The target was a TetR family transcriptional regulator C-terminal domain-containing protein from Streptomyces.

Target sequence: DEVLREDLAKATLVWVQEVAALLGQVRPTAPASSLAAAAERLTALLEGLSMRWLSGGIGIRHARELMRGAIDAELAGLRQG

Starting minibinder: MDEFLEEFDELIAEISEEYAEVLYKAYESKGIPLSGDEGDLYEFLYEVLQVLKDAVAEAMEEQLEEEEE

Here is the predicted structure of the unmutated complex.
């Protein structure tokens, strides 16, 4: 309902902000907008993978591999910024 | 430096727990049969932030080496 939707939006924002902060410590010269976009992409992937894993669509090891690969890709892309 | 990372470890756990709680409730609210519980989701989220923390440590080591160039 509305309360859960609001709670989810707030928690997601906190998570995205923390991911962006971590990315920024790896890539201190990257623009804030690039860090935010990368964090949002990783968070969306995380949500999709966790849903598929918990519903039995993929295994946890595969979900971890995909997340690690995505993190590496985002860091490589931010290096150019 | 070590104190910074220790404080960050506590923050990582807190954020992972908060996000897992809300995400799991959101998944349950959709009526999707789930094969794991909130604790399993917490561990998955926590591991993601651990990967990022490890990447930070690796990057700091690399940046120190590159600063001499």

Every structure and binding effect described here was predicted by computer, not measured in a laboratory.

Trial 1 made the substitutions Y19R+A59I, and the design ranked lower than the starting sequence. Y19, on the binder's first helix, had rested against the target's A11, T12, W15 and T43 and hydrogen-bonded to its E47. Arginine formed a salt bridge with E47 but gave up the packing, probably a poor trade. On the second helix, I59 kept alanine's contact with target V26 and added L75.

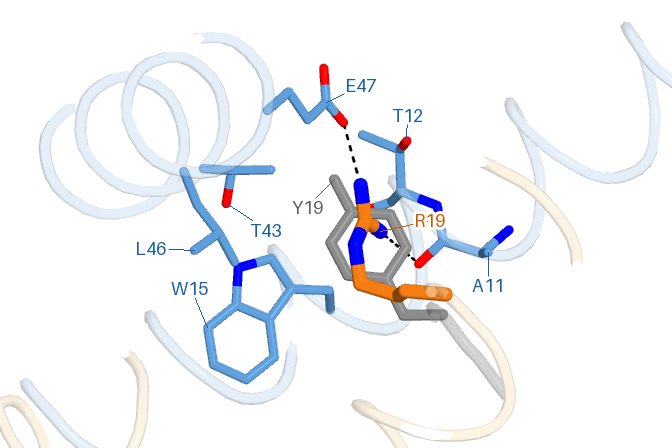
Y19R beside target A11, T12, W15, T43 and E47, with the old side chain gray, the new one orange and target residues blue. These views use one predicted model apiece and draw its polar contacts as dashes; the text counts only contacts that most of the models share.

Trial 2, A55K+A59I, was predicted to stabilize the complex. Both alanines on the second helix had made little contact. K55 now formed a salt bridge with the target's D72 and lay against L75, while I59 spanned target V26, L75 and R79. Longer side chains seemed to suit this patch, though the credit could not be divided. This design became the parent sequence, the basis for further substitutions.

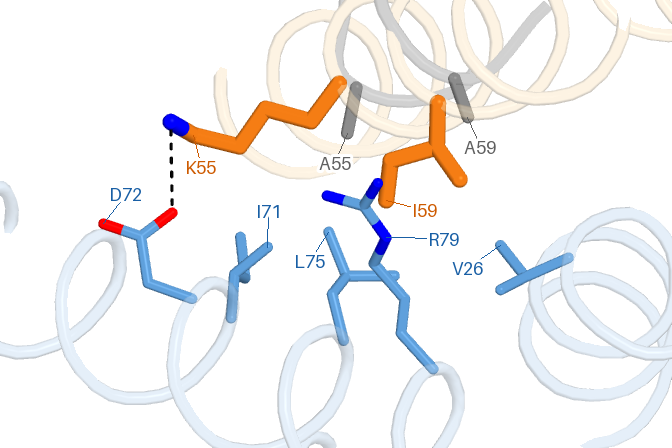
A55K and A59I with target V26, D72, L75 and R79.

In trial 3, Y19R+G36Y+V51L scored below the parent sequence. This time the arginine held only target W15, without a salt bridge. Y36, in the binder's loop, reached the target's W53 and L54, but neighboring S35 lost a hydrogen bond to that leucine's backbone. L51 added target I71. The losses apparently outweighed the new packing.

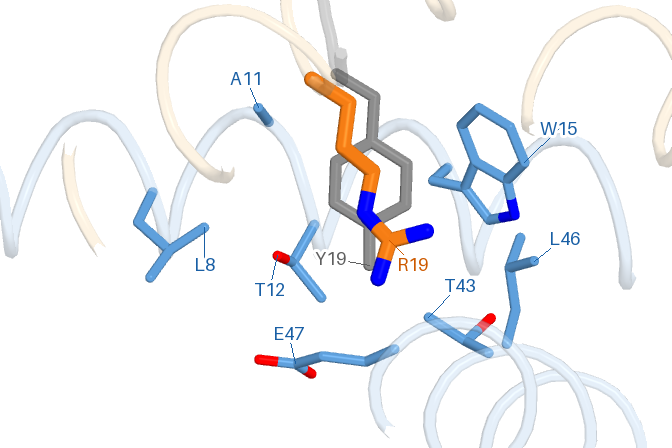
Y19R among target A11, T12, W15, T43 and E47.

Predicted affinity was also lower in trial 4, with V48F+V51L. On the second helix, V48 had touched the target's L46 and M67; phenylalanine also reached W15, V19, L42 and I71, and L51 again met I71. Meanwhile, binder F44 lost target R64, and binder L52 lost L75. Perhaps the extra bulk displaced its neighbors, so a richer set of contacts did not make a better fit.

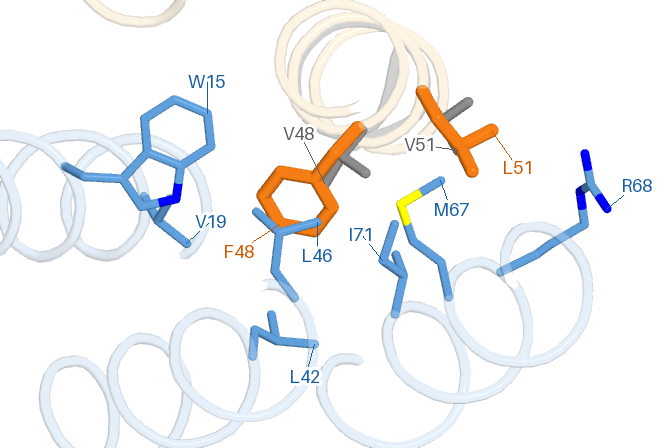
V48F and V51L with target W15, L46, M67, R68 and I71.

Trial 5, Y19K+D40E, ranked about level with the parent sequence, which was retained. Lysine hydrogen-bonded to the target's T12, packed against W15 and formed a salt bridge with its E47. It thus combined packing and polar contact, as tyrosine had and neither arginine did, which may explain why it was tolerated. Binder E40 touched target W53 just as aspartate had.

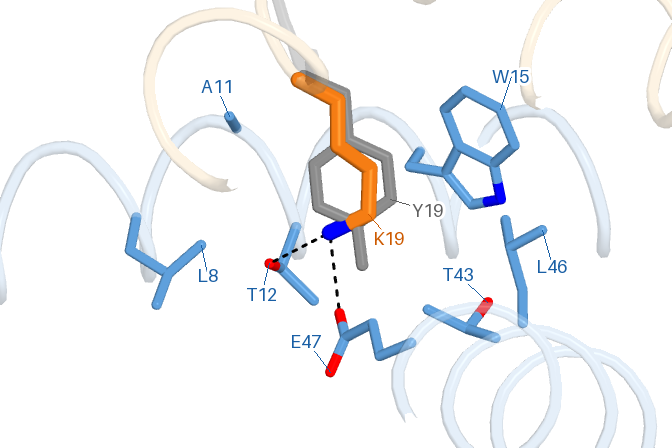
Y19K with target T12, W15 and E47.

Trial 6, I32N+F44K, was predicted to destabilize the complex severely. F44, on the second helix, had nestled among the target's L46, S50, W53, I60, A63 and R64. Lysine kept only a new hydrogen bond to the backbone of target L49, and N32 in the loop let go of target M51. Replacing an aromatic ring with a charge in a largely hydrophobic pocket was the likelier cause.

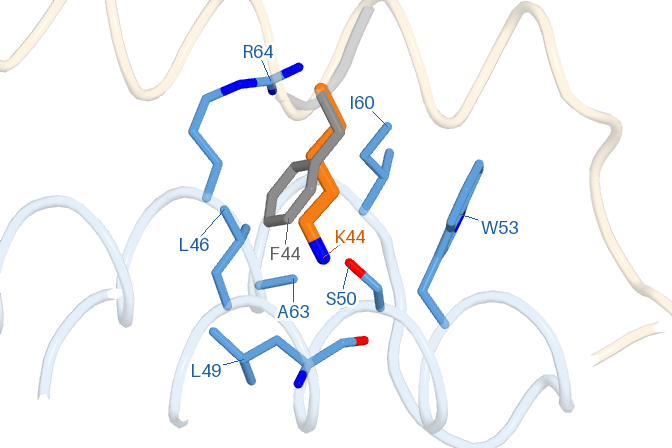
F44K with target L46, L49, S50, W53, I60 and R64.

With S29A+L52A, trial 7 scored far below the parent sequence. Binder position 29 only grazed target L4, before and after. L52, however, had reached from the second helix to the target's L22, I71 and L75, whereas alanine scarcely met I71. The shorter side chain probably left a hydrophobic gap.

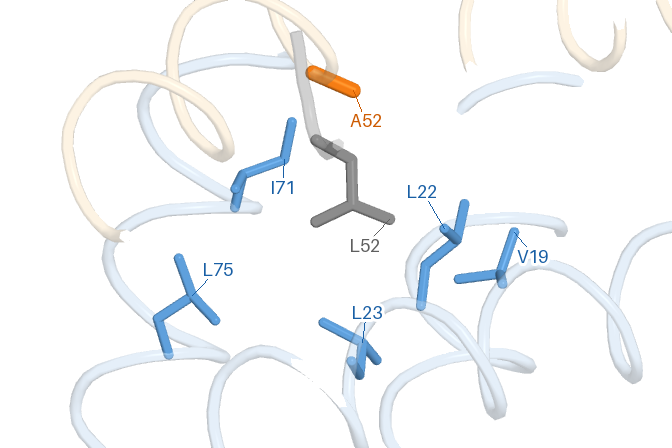
L52A with target L22, I71 and L75.

Trial 8, I15M+Y19E+I59L, ranked much lower too. E19 retained target W15 but placed a negative charge near the target's E47, formerly a hydrogen-bond partner. That repulsion was a plausible culprit. In the same design, binder M15 added target W15 to its contact with E18, and L59 lost target R79.

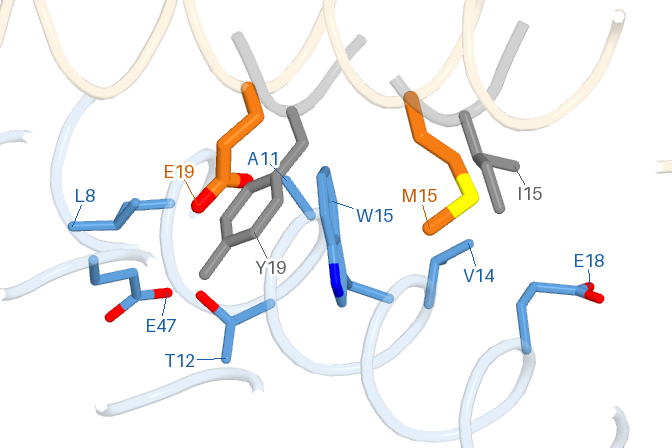
I15M and Y19E with target A11, T12, W15, E18 and E47.

For trial 9, I15L+V22I+V51L, predicted affinity was higher. On the first helix, L15 stayed against target E18, while I22 added target A11 to D7 and L8. L51 reached target I71 as well as R68, although the binder's E47 lost a salt bridge to R68. Modest gains in hydrophobic packing may have helped, but V51L had also appeared in two lower-ranked designs, and no substitution was tested alone. All three entered the parent sequence.

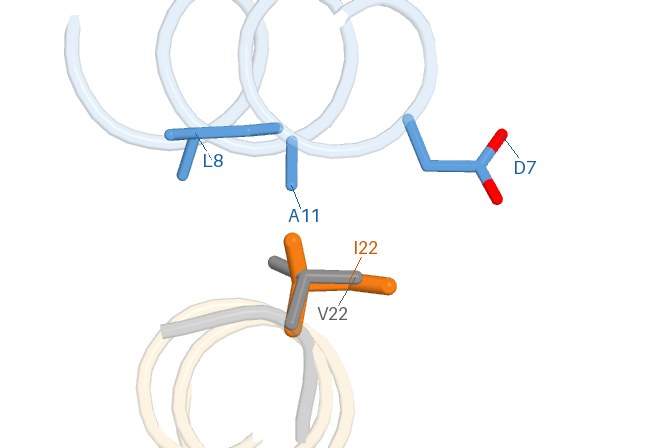
V22I with target D7, L8 and A11.

Trial 10 introduced F4L+Y19E, and predicted affinity was far lower. Near the binder's N-terminus, phenylalanine had covered the target's A21, L22 and Q25; leucine reached only Q25. E19 again shed most of tyrosine's packing and sat near target E47. Two large drops with different companions strengthened the case against an acid here.

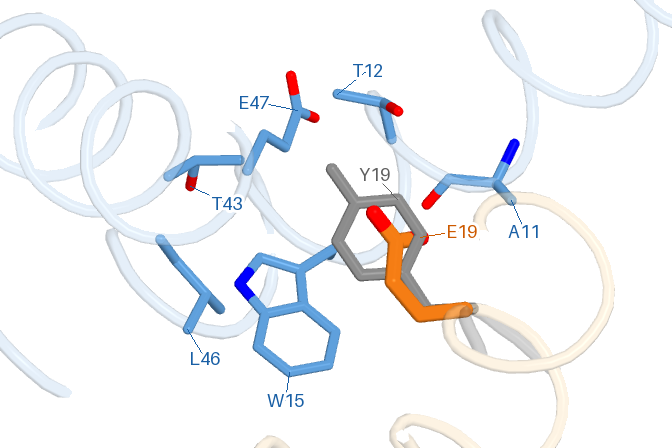
Y19E with target A11, T12, W15, T43 and E47.

Trial 11, E47R+V56I+Q63Y, scored well below the parent sequence. All three lay on the second helix. The binder's E47 had formed a salt bridge with target R64, so arginine turned attraction into likely repulsion. I56 kept valine's contacts with target L22 and V26, and Y63 traded a hydrogen bond to the V26 backbone for one to target R27. The charge reversal seemed the main suspect.

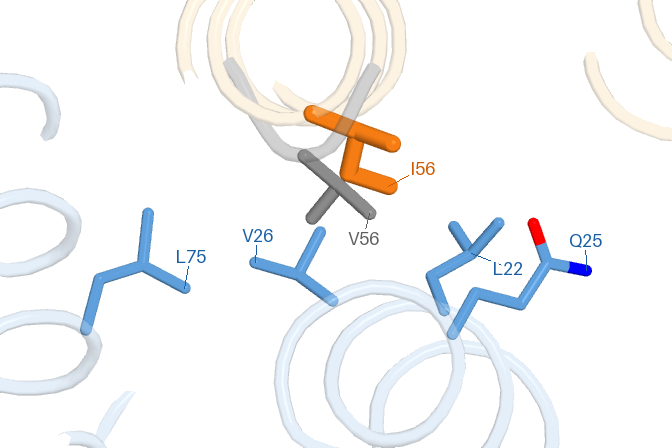
V56I with target L22, Q25 and V26.

In trial 12, L34Y+E62T ranked lower. Tyrosine in the loop leaned on target L54 as leucine had, gaining no new partner. Toward the end of the second helix, E62 had paired with the target's R79, which the short, neutral threonine hardly reached. Losing that salt bridge probably contributed.

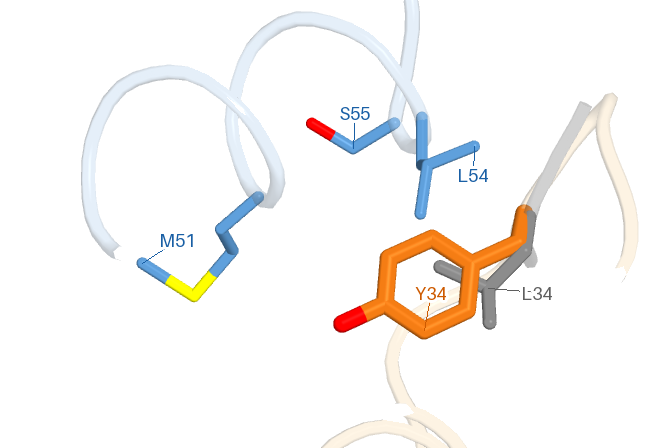
L34Y with target M51, L54 and S55.

L15W+K25R, in trial 13, was predicted to destabilize the complex strongly. On the first helix, tryptophan touched target E18 as leucine had, and R25 settled against target L4, which lysine had only brushed. These contacts did not explain the drop. Binder F4, F8 and L52 each lost a contact, so the larger side chains may have disturbed the overall fit.

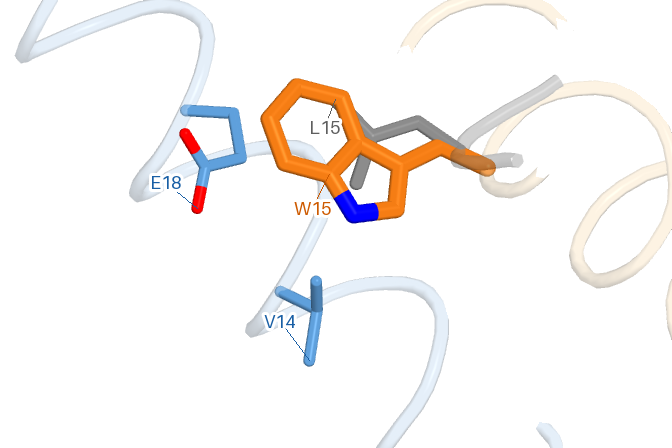
L15W with target V14 and E18.

Trial 14, L34D+G36Q, scored below the parent sequence. D34 exchanged leucine's packing on target L54 for a backbone hydrogen bond, and Q36 reached the target's W53 and L54. Between them, binder S35 lost its hydrogen bonds to L54. Both replacements of G36 had now coincided with weaker anchoring by S35, suggesting that glycine helped the loop keep its shape.

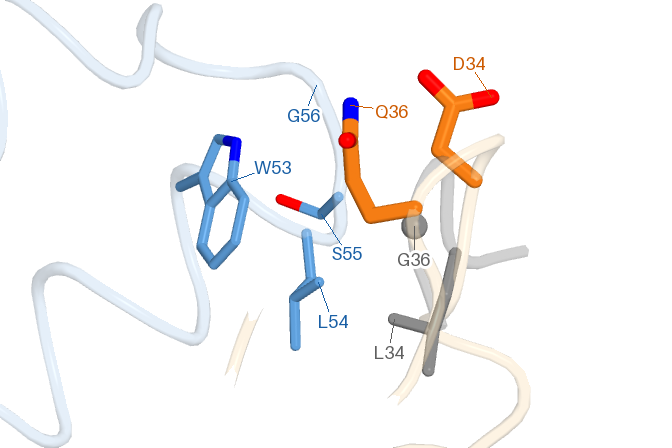
L34D and G36Q with target W53, L54, S55 and G56.

Trial 15, I32Y+F44I+V56A, ranked far lower. I44 kept only target W53 and I60 from phenylalanine's pocket, A56 lost target V26, and Y32 found no stable partner where isoleucine had made glancing contact. Together with the earlier lysine, this suggested that position 44 needed size and shape as well as hydrophobicity.

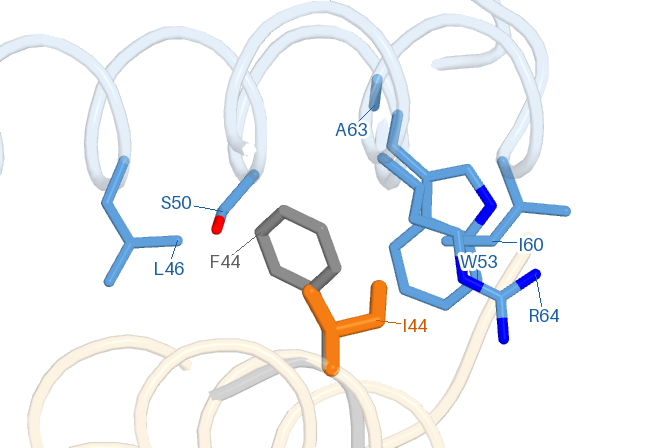
F44I with target L46, S50, W53, I60, A63 and R64.

In trial 16, Y27F+I32V+K53F scored above the parent sequence. On the first helix, F27 gave up tyrosine's hydrogen bonds to target S50 and the backbone of target E47, yet kept its packing on S50, M51 and L54. The hydroxyl thus appeared dispensable. V32 remained peripheral, and F53 on the second helix took over lysine's contact with target L22, perhaps a better match for a hydrophobic surface. The three were carried forward together.

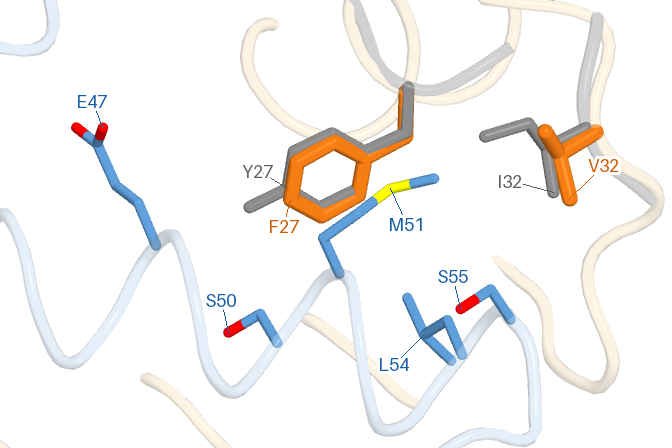
Y27F and I32V with target E47, S50, M51, L54 and S55.

Trial 17, Y42K+L45V+E66A, had much lower predicted affinity. Binder positions 42 and 66 had no lasting target contact in either form, while position 45 shifted from target L46 to W15. Valine is shorter than leucine and less suited to a helix, which may have mattered, but the contacts left the size of the drop unexplained.

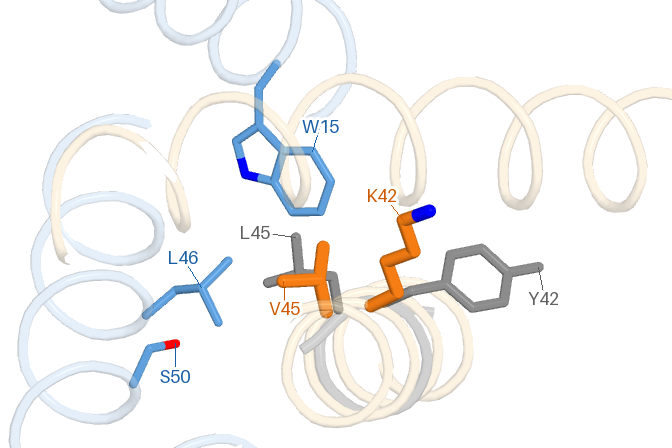
Y42K and L45V with target W15, L46 and S50.

The best design was therefore that of trial 16, carrying I15L+V22I+Y27F+I32V+V51L+K53F+A55K+A59I. It ranked far higher than the start, with a confidently predicted interface.

Final sequence: MDEFLEEFDELIAELSEEYAEILYKAFESKGVPLSGDEGDLYEFLYEVLQLLFDKVAEIMEEQLEEEEE

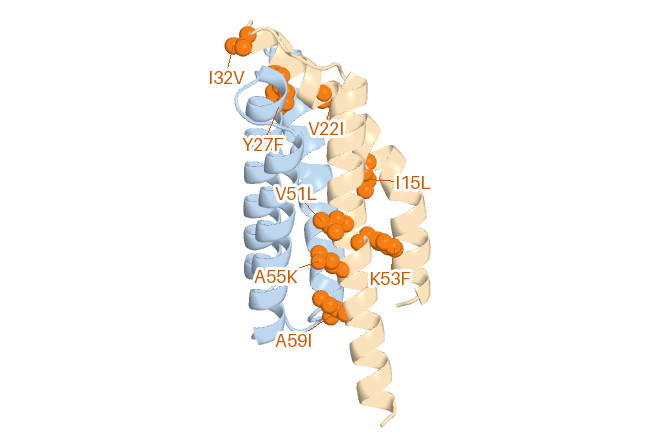
The final complex, with the target pale blue, the binder pale orange and side chains that differ from the start as orange spheres.

So what did this target want? Substitutions always came in groups, so each lesson was an inference. The predictions favored a hydrophobic core on the binder's second helix: phenylalanine at 44 in the pocket by target W53 and I60, leucine at 45 and 52, and valine at 48 and 56. Around it, they favored phenylalanine at binder positions 4, 27 and 53, leucine at 15 and 51, and isoleucine at 22 and 59.

Position 19 did best with tyrosine or lysine, which both packed on target W15 and bonded to target E47. Elsewhere, the predictions favored complementary charges, with binder E47, K55 and E62 facing target R64, D72 and R79, and a loop that kept G36 and let S35 hold the backbone of target L54. They disfavored glutamate or arginine at 19, a positive charge at 47, smaller or charged residues in the core, and bulky aromatics at 15 or 48.